# Refining a minibinder against a Chloroflexota ester cyclase

The starting design was a 67-residue minibinder with three strands and a helix, set against an ester cyclase from a Chloroflexota bacterium. All structures and binding changes here came from computational prediction, not from experiments.

Target sequence: MMKRPRGGKGKRAFVSGCLWQSTNSPPRLGGLGHRYVESAGRGRTSNQWRIGAAMSDEETNKAAVRRYFEEVYVRGNVEFVREFFVPSSLLAGADESNARMMQHAYSHLEVTIDDLIAEGDTVATRVTFTATHSGPLFGYPATGKPAVLTALYLFRFVDGRVRTMIVEANFYGLLVNLGLLPTPGLQAT

Starting binder: MSDTQELRVTLADNTLVARLVPGKAVLTLVQVRSASDEEDEDGEEKAEAFVEEAAEMIRRAIERLRQ

Here is the predicted structure of the unmutated complex.
């Protein structure tokens, strides 16, 4: 099924320099529900997201980002990724699969948007996820503990939909809080 | 930047990187996702495999830091 490894753009996979070599290397079903083959191209009139007329593109994009966190993570409405991202089975499928993994690992997932700014087609946001760690996570059993993850996102919009999403998240903090990693200490004995 | 190690999982324009700093228990996850211009009939299945591989990479990084 994955016999198309040569990505059509000729792009090479990153050459990974994993020096410490964690190296054992090693489905989910993608949701279907994309109705949008393409936004209407001008963004504002065709992609208002029911947030009102006459808003700037920056305000419209910020509203879409707020909606994304609410629909996908808080409500578990994974089909919303098909409206949020540009049409792409890879991008939408990856986000959908990640969201389902989080649904299995967590309950009572909430998102706080700590910062939200827009300039041009870029929206940057800093968010805090909170939940209960109630299911398996990365192969470890549920701890029952509160989960807290902080993350910074950059979204780049094209015609009212996200083409690029970059996320940097503090997984170390999350794992320490869950007791899956020890609190770092000085090894000065 | 001299001592940072990276583990990567990449599929087309989608990349997940775990960054580790030797001598410190630091794990930062950087995820980059972008739409490709190429239409891919297996895209959803490949996306699922990418996320599963990424989760396995994170699990291995956790085990390394626990040692």
């Amino acid at each position: 099924m994955m016999k198309r490894p040569r990505g059509g753009k000729g792009k090479r996979a990153f050459v990974s320099g994993c020096l410490w070599q964690s190296t054992n290397s090693p489905p989910r079903l993608g949701g279907l529900g994309h109705r949008y083959v393409e936004s209407a191209g001008r963004g504002r009139t065709s992609n208002q997201w029911r947030i009102g007329a006459a808003m700037s593109d920056e305000e419209t994009n910020k509203a879409a980002v707020r909606r994304y966190f609410e629909e996908v993570y808080v409500r578990g409405n994974v089909e919303f990724v098909r409206e949020f991202f540009v049409p792409s089975s890879l991008l939408a499928g990856a986000d959908e699969s990640n969201a389902r993994m989080m649904q299995h690992a967590y309950s009572h997932l909430e998102v706080t948007i700590d910062d939200l700014i827009a300039e041009g087609d870029t929206v940057a946001t800093r968010v805090t996820f909170t939940a209960t760690h109630s299911g398996p996570l990365f192969g470890y059993p549920a701890t029952g503990k509160p989960a807290v993850l902080t993350a910074l996102y950059l979204f780049r919009f094209v015609d009212g939909r996200v083409r690029t999403m970059i996320v940097e998240a503090n997984f170390y903090g999350l794992l320490v809080n869950l007791g899956l990693l020890p609190t770092p200490g000085l090894q000065a004995t | 930047m001299s001592d940072t190690q990276e583990l990567r999982v990449t599929l087309a324009d989608n990349t997940l990187v775990a960054r580790l700093v030797p001598g410190k228990a630091v794990l930062t996850l950087v995820q980059v996702r972008s739409a490709s211009d190429e239409e891919d009939e297996d895209g959803e299945e490949k996306a699922e495999a990418f996320v599963e591989e990424a989760a396995e990479m994170i699990r291995r990084a956790i085990e390394r830091l626990r040692q």

The binder's third strand lay alongside a target strand, with Leu27, Leu29, Gln31, Arg33 and the adjoining Ala35 forming backbone hydrogen bonds from target Tyr172 to Arg163. Its helix ran from target Leu90 and Ala94 to a hydrophobic patch around target Phe138, Tyr140 and Leu181. Each variant edited the incumbent, the best binder so far, and was compared with it.

## 1. Glu39→Asp

Glu39→Asp, in the loop before the helix, was predicted to be helpful and became the incumbent. Glutamate had made no lasting target contact, whereas aspartate rested against target Ser88 in a shifted pose. The shorter side chain may have held its charge closer to this polar spot.

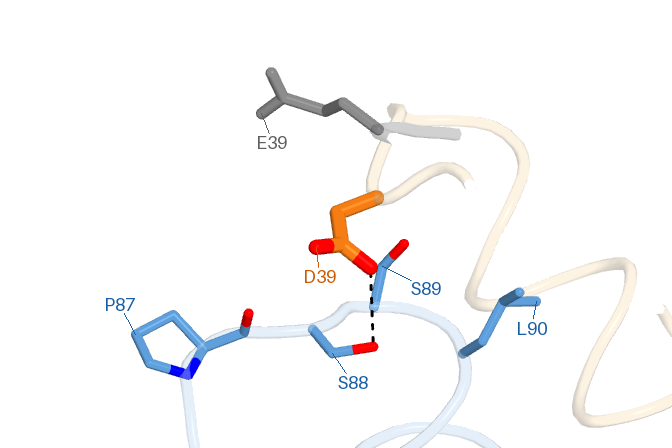
Glu39→Asp near target Ser88, Ser89 and Leu90, with the old side chain gray, the new one orange and target residues blue. Each close-up shows one of several predicted models, with close polar atoms joined by dashes; the discussion ignores those that don't recur across predictions.

## 2. Ala25→Ser + Val32→Thr

The pair Ala25→Ser + Val32→Thr was also predicted to be helpful and was carried forward. In the loop before the third strand, serine kept alanine's contacts with target Tyr172 and Pro184 and added a hydrogen bond to the tyrosine. On the strand, threonine met target Ile166 more lightly than valine had. The pose moved too, and neither edit could be credited alone.

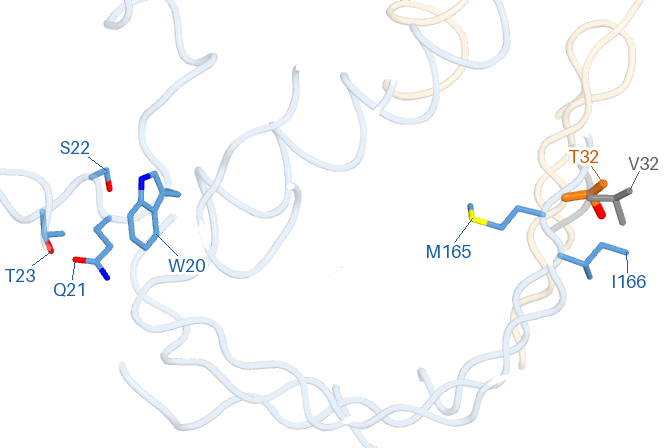
Val32→Thr with target Met165, Ile166 and Trp20 through Thr23.

## 3. Val51→Asp

In the helix, Val51→Asp was predicted to be very harmful. Valine had nestled against target Ala94 and Ser97. Aspartate hydrogen-bonded to the serine, but the binder shifted and its Ala55 left target Met101 and Phe138. Partly burying a charge probably cost more than the bond repaid.

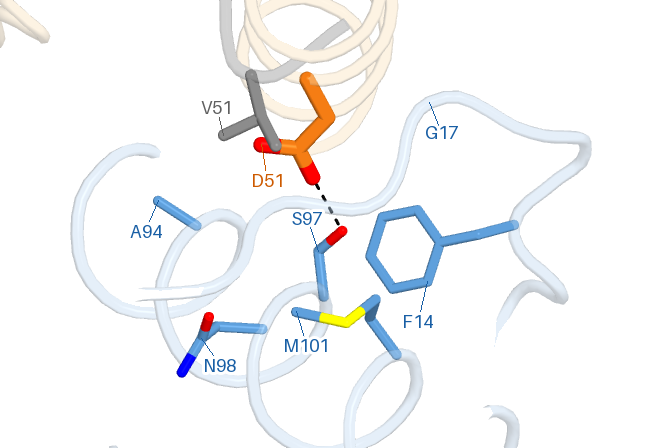
Val51→Asp among target Ala94, Ser97, Asn98 and Met101.

## 4. Lys46→Arg

Another helix edit, Lys46→Arg, was predicted to be helpful and joined the incumbent. Lysine had only grazed target Leu90, while arginine lay against it. Its broad, flat end may have covered the leucine better while preserving the charge.

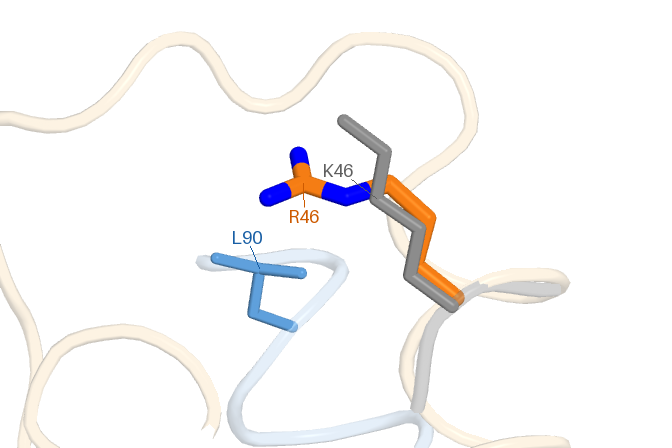
Lys46→Arg beside target Leu90.

## 5. Leu20→Arg

Leu20→Arg, on the second strand, was predicted to be strongly harmful. Neither residue had steady contact with the target, although binder Ser25 lost its hydrogen bond to target Tyr172 and binder Arg46 left target Leu90. Leucine may have supported the binder's own fold.

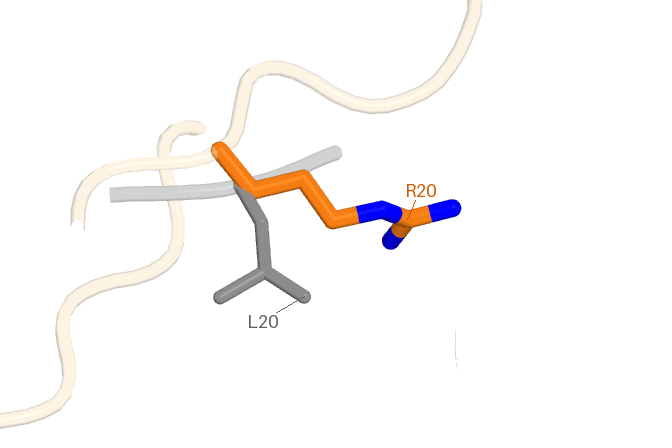
Leu20→Arg, with no target residue close enough to draw.

## 6. Asp40→Leu + Ala47→Gly + Ala55→Val

Together, Asp40→Leu + Ala47→Gly + Ala55→Val were predicted to be very harmful. The loop aspartate had hydrogen-bonded to target Ser89 and Leu90, which a leucine side chain cannot do. In the helix, glycine gave up most of alanine's contact with target Leu90, Gly93 and Ala94, while valine added target Met101. The pose shifted, and the blame could not be divided.

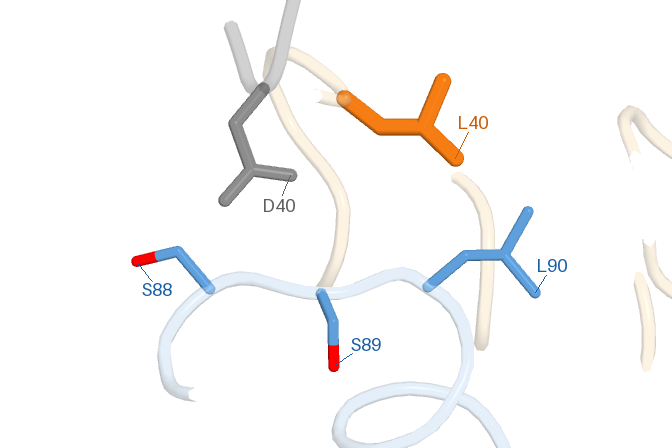
Asp40→Leu near target Ser88, Ser89 and Leu90.

## 7. Val30→Arg

Val30→Arg, on the third strand, was predicted to be harmful. Valine had rested against target Glu168; arginine formed a salt bridge with it and reached target Ile166. However, binder Thr32 lost its contact with that isoleucine, and binder Arg46 lost target Leu90. An exposed ion pair may have been poor compensation for a compact, strand-favoring residue.

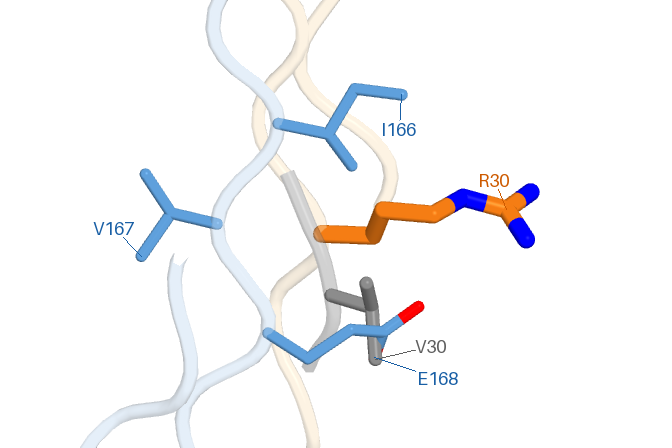
Val30→Arg facing target Ile166, Val167 and Glu168.

## 8. Thr28→Val

On the same strand, Thr28→Val was predicted to be severely harmful. Threonine had only brushed target Glu168, yet exchanging its hydroxyl for a methyl left no reliable binding arrangement. So light a contact did not explain the effect.

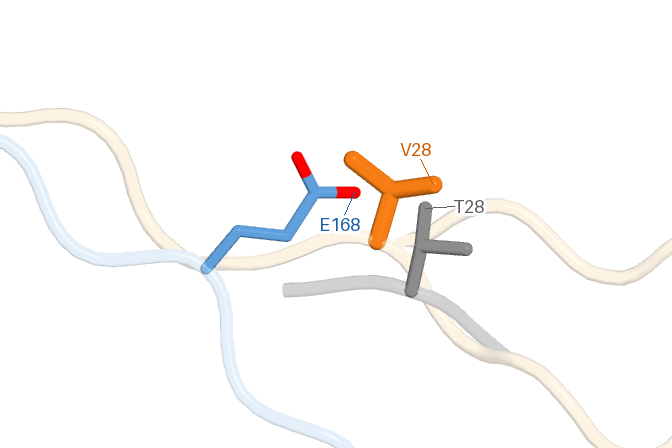
Thr28→Val near target Glu168, with the variant laid onto the earlier pose.

## 9. Leu29→Lys + Ala35→Leu + Glu48→Pro

The combination Leu29→Lys + Ala35→Leu + Glu48→Pro was predicted to be very harmful, and the binder could not be placed with confidence. Lysine put a charge where leucine had met target Phe171. Leucine added bulk where alanine had fitted against target Arg163, and proline, replacing a glutamate near target Ser97, could have disrupted the helix. Any of these might have been responsible.

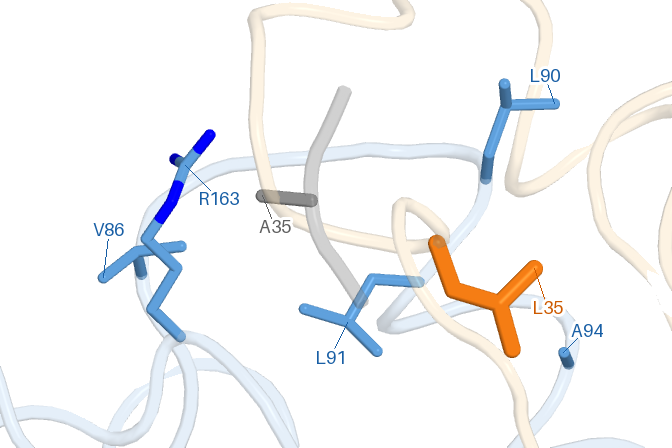
Ala35→Leu near target Leu91, Ala94 and Arg163, with the variant laid onto the earlier pose.

## 10. Gln31→Ser

Gln31→Ser, midway along the third strand, was predicted to be strongly harmful. Glutamine's backbone had paired with target Val167, but serine's paired with target Arg163, and binder Ser25 lost target Tyr172. The strand had apparently slid out of register in this variant.

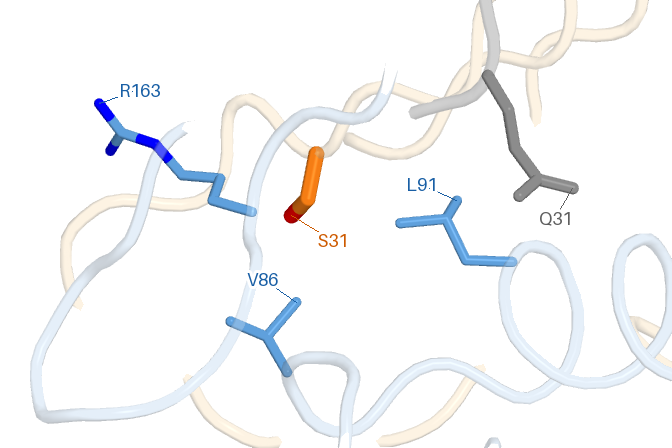
Gln31→Ser near target Val86, Leu91 and Arg163, with the old binder laid onto the new pose.

## 11. Arg46→Met

Arg46→Met was predicted to be very harmful. Although hydrophobic, methionine made only glancing contact with target Leu90, which arginine had covered. The binder shifted, and its Leu11 lost that leucine too. This helix position seemed to need more than a long, greasy side chain.

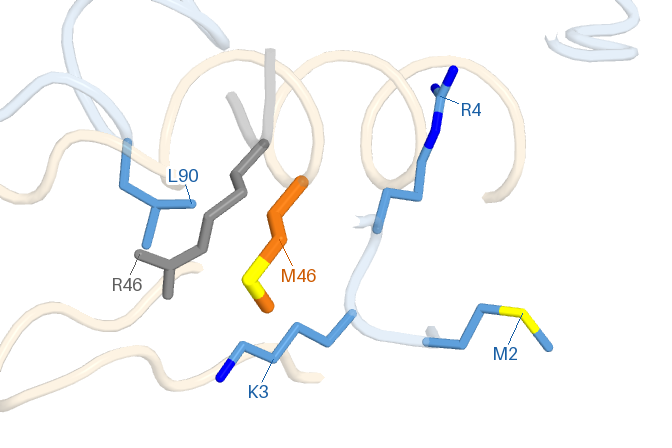
Arg46→Met with target Leu90, Met2, Lys3 and Arg4, with the old binder laid onto the new pose.

## 12. Ser25→Gly + Gln31→Ser + Ser34→Glu

The triple edit Ser25→Gly + Gln31→Ser + Ser34→Glu was predicted to be helpful and became the incumbent. Glycine gave up a hydrogen bond to target Tyr172, and glutamate one to target Thr164. However, binder Leu27 gained backbone bonds to target Asn170 and Phe171, and Ser31 this time stayed paired with target Val167. Better strand pairing may have outweighed the losses. No edit could claim the gain alone, but the effect of Ser31 evidently depended on context.

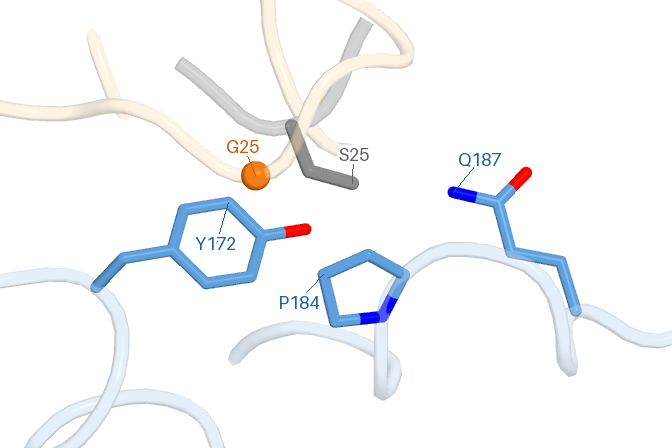
Ser25→Gly near target Tyr172, Pro184 and Gln187.

## 13. Leu20→Arg + Glu34→Pro

Leu20→Arg + Glu34→Pro was predicted to be severely harmful, yielding no dependable pose. Leu20 had no lasting target contact, and Glu34 had only skimmed target Leu91, Arg163 and Thr164. Proline lacks a backbone amide hydrogen and could have distorted the strand, but the arginine had already been damaging alone.

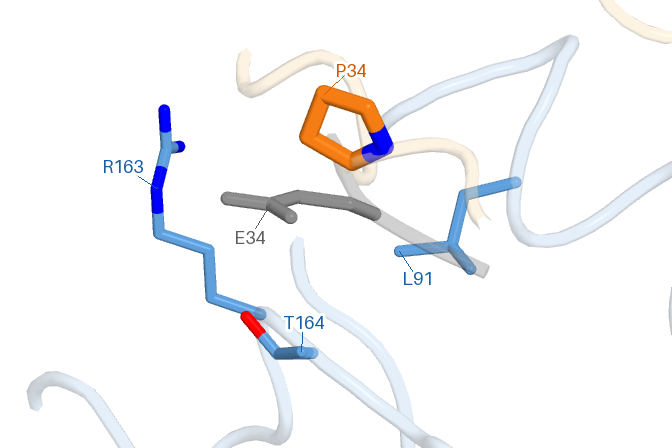
Glu34→Pro near target Leu91, Arg163 and Thr164, with the variant laid onto the earlier pose.

## 14. Thr28→Val + Glu34→Pro

Thr28→Val + Glu34→Pro was likewise predicted to be very harmful. The binder adopted a different pose: position 28 left target Glu168 for Trp20 and backbone pairing with Val167, while the proline ended up near target Val86. The original strand register was lost, through either edit or both.

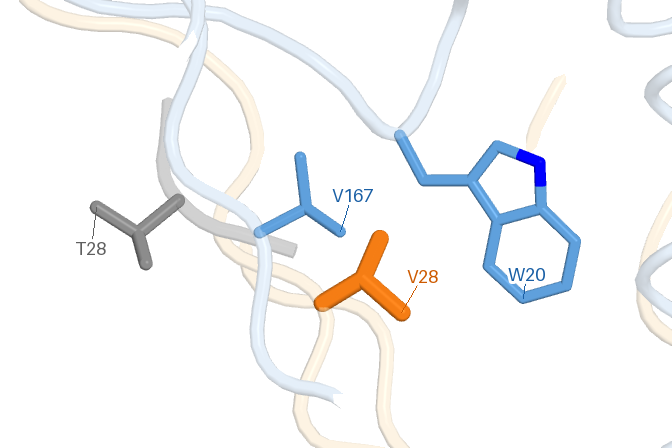
Thr28→Val with target Trp20 and Val167, with the old binder laid onto the new pose.

## 15. Thr28→Val

Tried alone on the current incumbent, Thr28→Val was again predicted to be strongly harmful. Valine kept threonine's contact with target Glu168, but neighboring binder Leu27 lost its backbone bonds to target Asn170 and Phe171. The similar shapes suggested that threonine's polarity mattered.

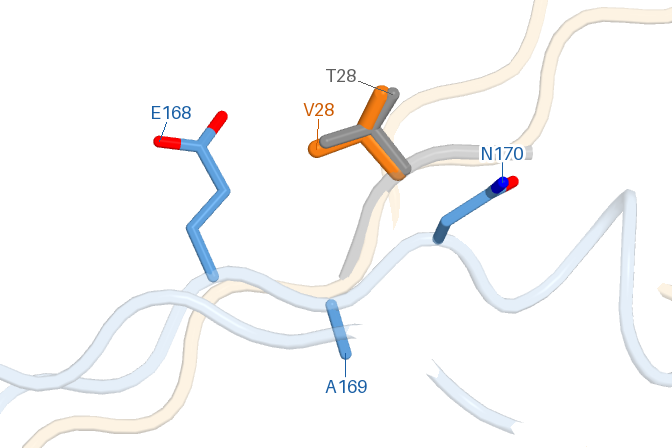
Thr28→Val beside target Glu168, Ala169 and Asn170.

## 16. Leu20→Arg + Val30→Arg

The prediction for Leu20→Arg + Val30→Arg was very harmful. Position 20 remained away from the target, and Arg30 again added a salt bridge to target Glu168. The pose shifted, and binder Thr28 lost that glutamate. Two individually unfavorable edits did not rescue each other.

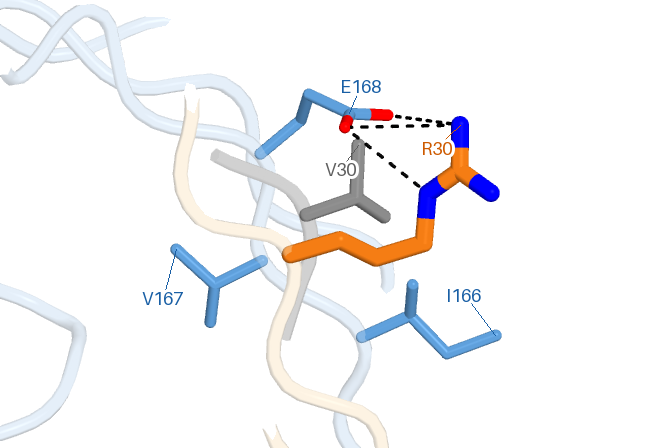
Val30→Arg alongside target Ile166, Val167 and Glu168.

## 17. Asn14→Ala + Ser36→Arg + Ala55→Val

Asn14→Ala + Ser36→Arg + Ala55→Val was predicted to be highly harmful. On the second strand, alanine kept only a faint contact with target Leu90 and lost Leu91; in the loop, arginine lost serine's light touch on target Ser88. Valine added target Phe138 to its Met101 contact, but binder Leu11 left target Leu90 and binder Leu27 lost its bond to target Asn170. No single cause could be isolated.

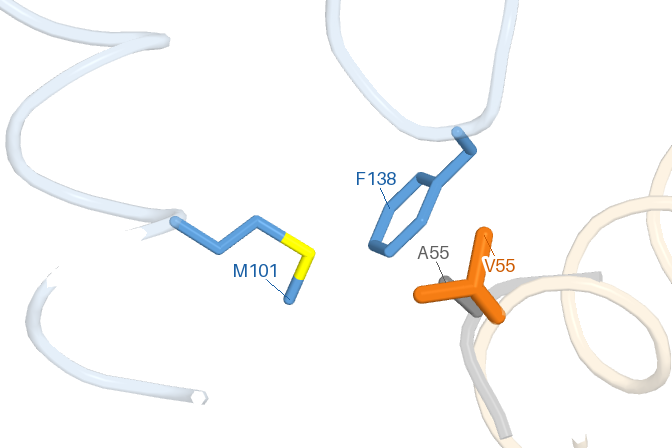
Ala55→Val against target Met101 and Phe138.

## What this target wants from a binder

The best design was variant 12, predicted to bind far better than the start, with a confidently modelled interface. It carried Ala25→Gly + Gln31→Ser + Val32→Thr + Ser34→Glu + Glu39→Asp + Lys46→Arg.

Final binder: MSDTQELRVTLADNTLVARLVPGKGVLTLVSTREASDEDDEDGEERAEAFVEEAAEMIRRAIERLRQ

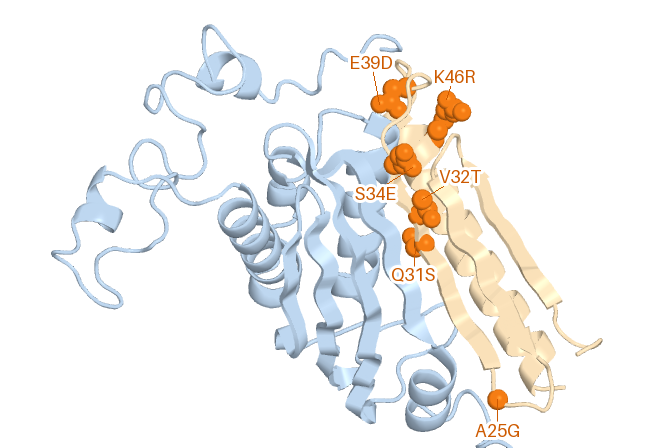
The final complex, with the target pale blue, the binder pale orange and side chains that differ from the start as orange spheres.

Above all, the predictions favored a binder strand paired in register with target Arg163 through Phe171. Its Leu27 and Leu29 covered target Phe171, while compact Thr28 and Val30 faced target Glu168. Around target Ser88 and Leu90, they favored a short acid at binder position 39 and arginine at 46.

Along the binder's helix, small nonpolar Ala47 and Val51 fitted against target Ala94. Ile58, Ile62 and Leu65 covered the patch formed by target Phe138, Tyr140 and Leu181, although those binder positions were never varied.

The predictions disfavored aspartate at binder position 51, valine at 28, methionine at 46 and arginine at 20 or 30. Prolines in the strand or helix appeared only in unfavorable combinations. A new hydrogen bond or salt bridge was no guarantee of better predicted binding when surrounding contacts gave way.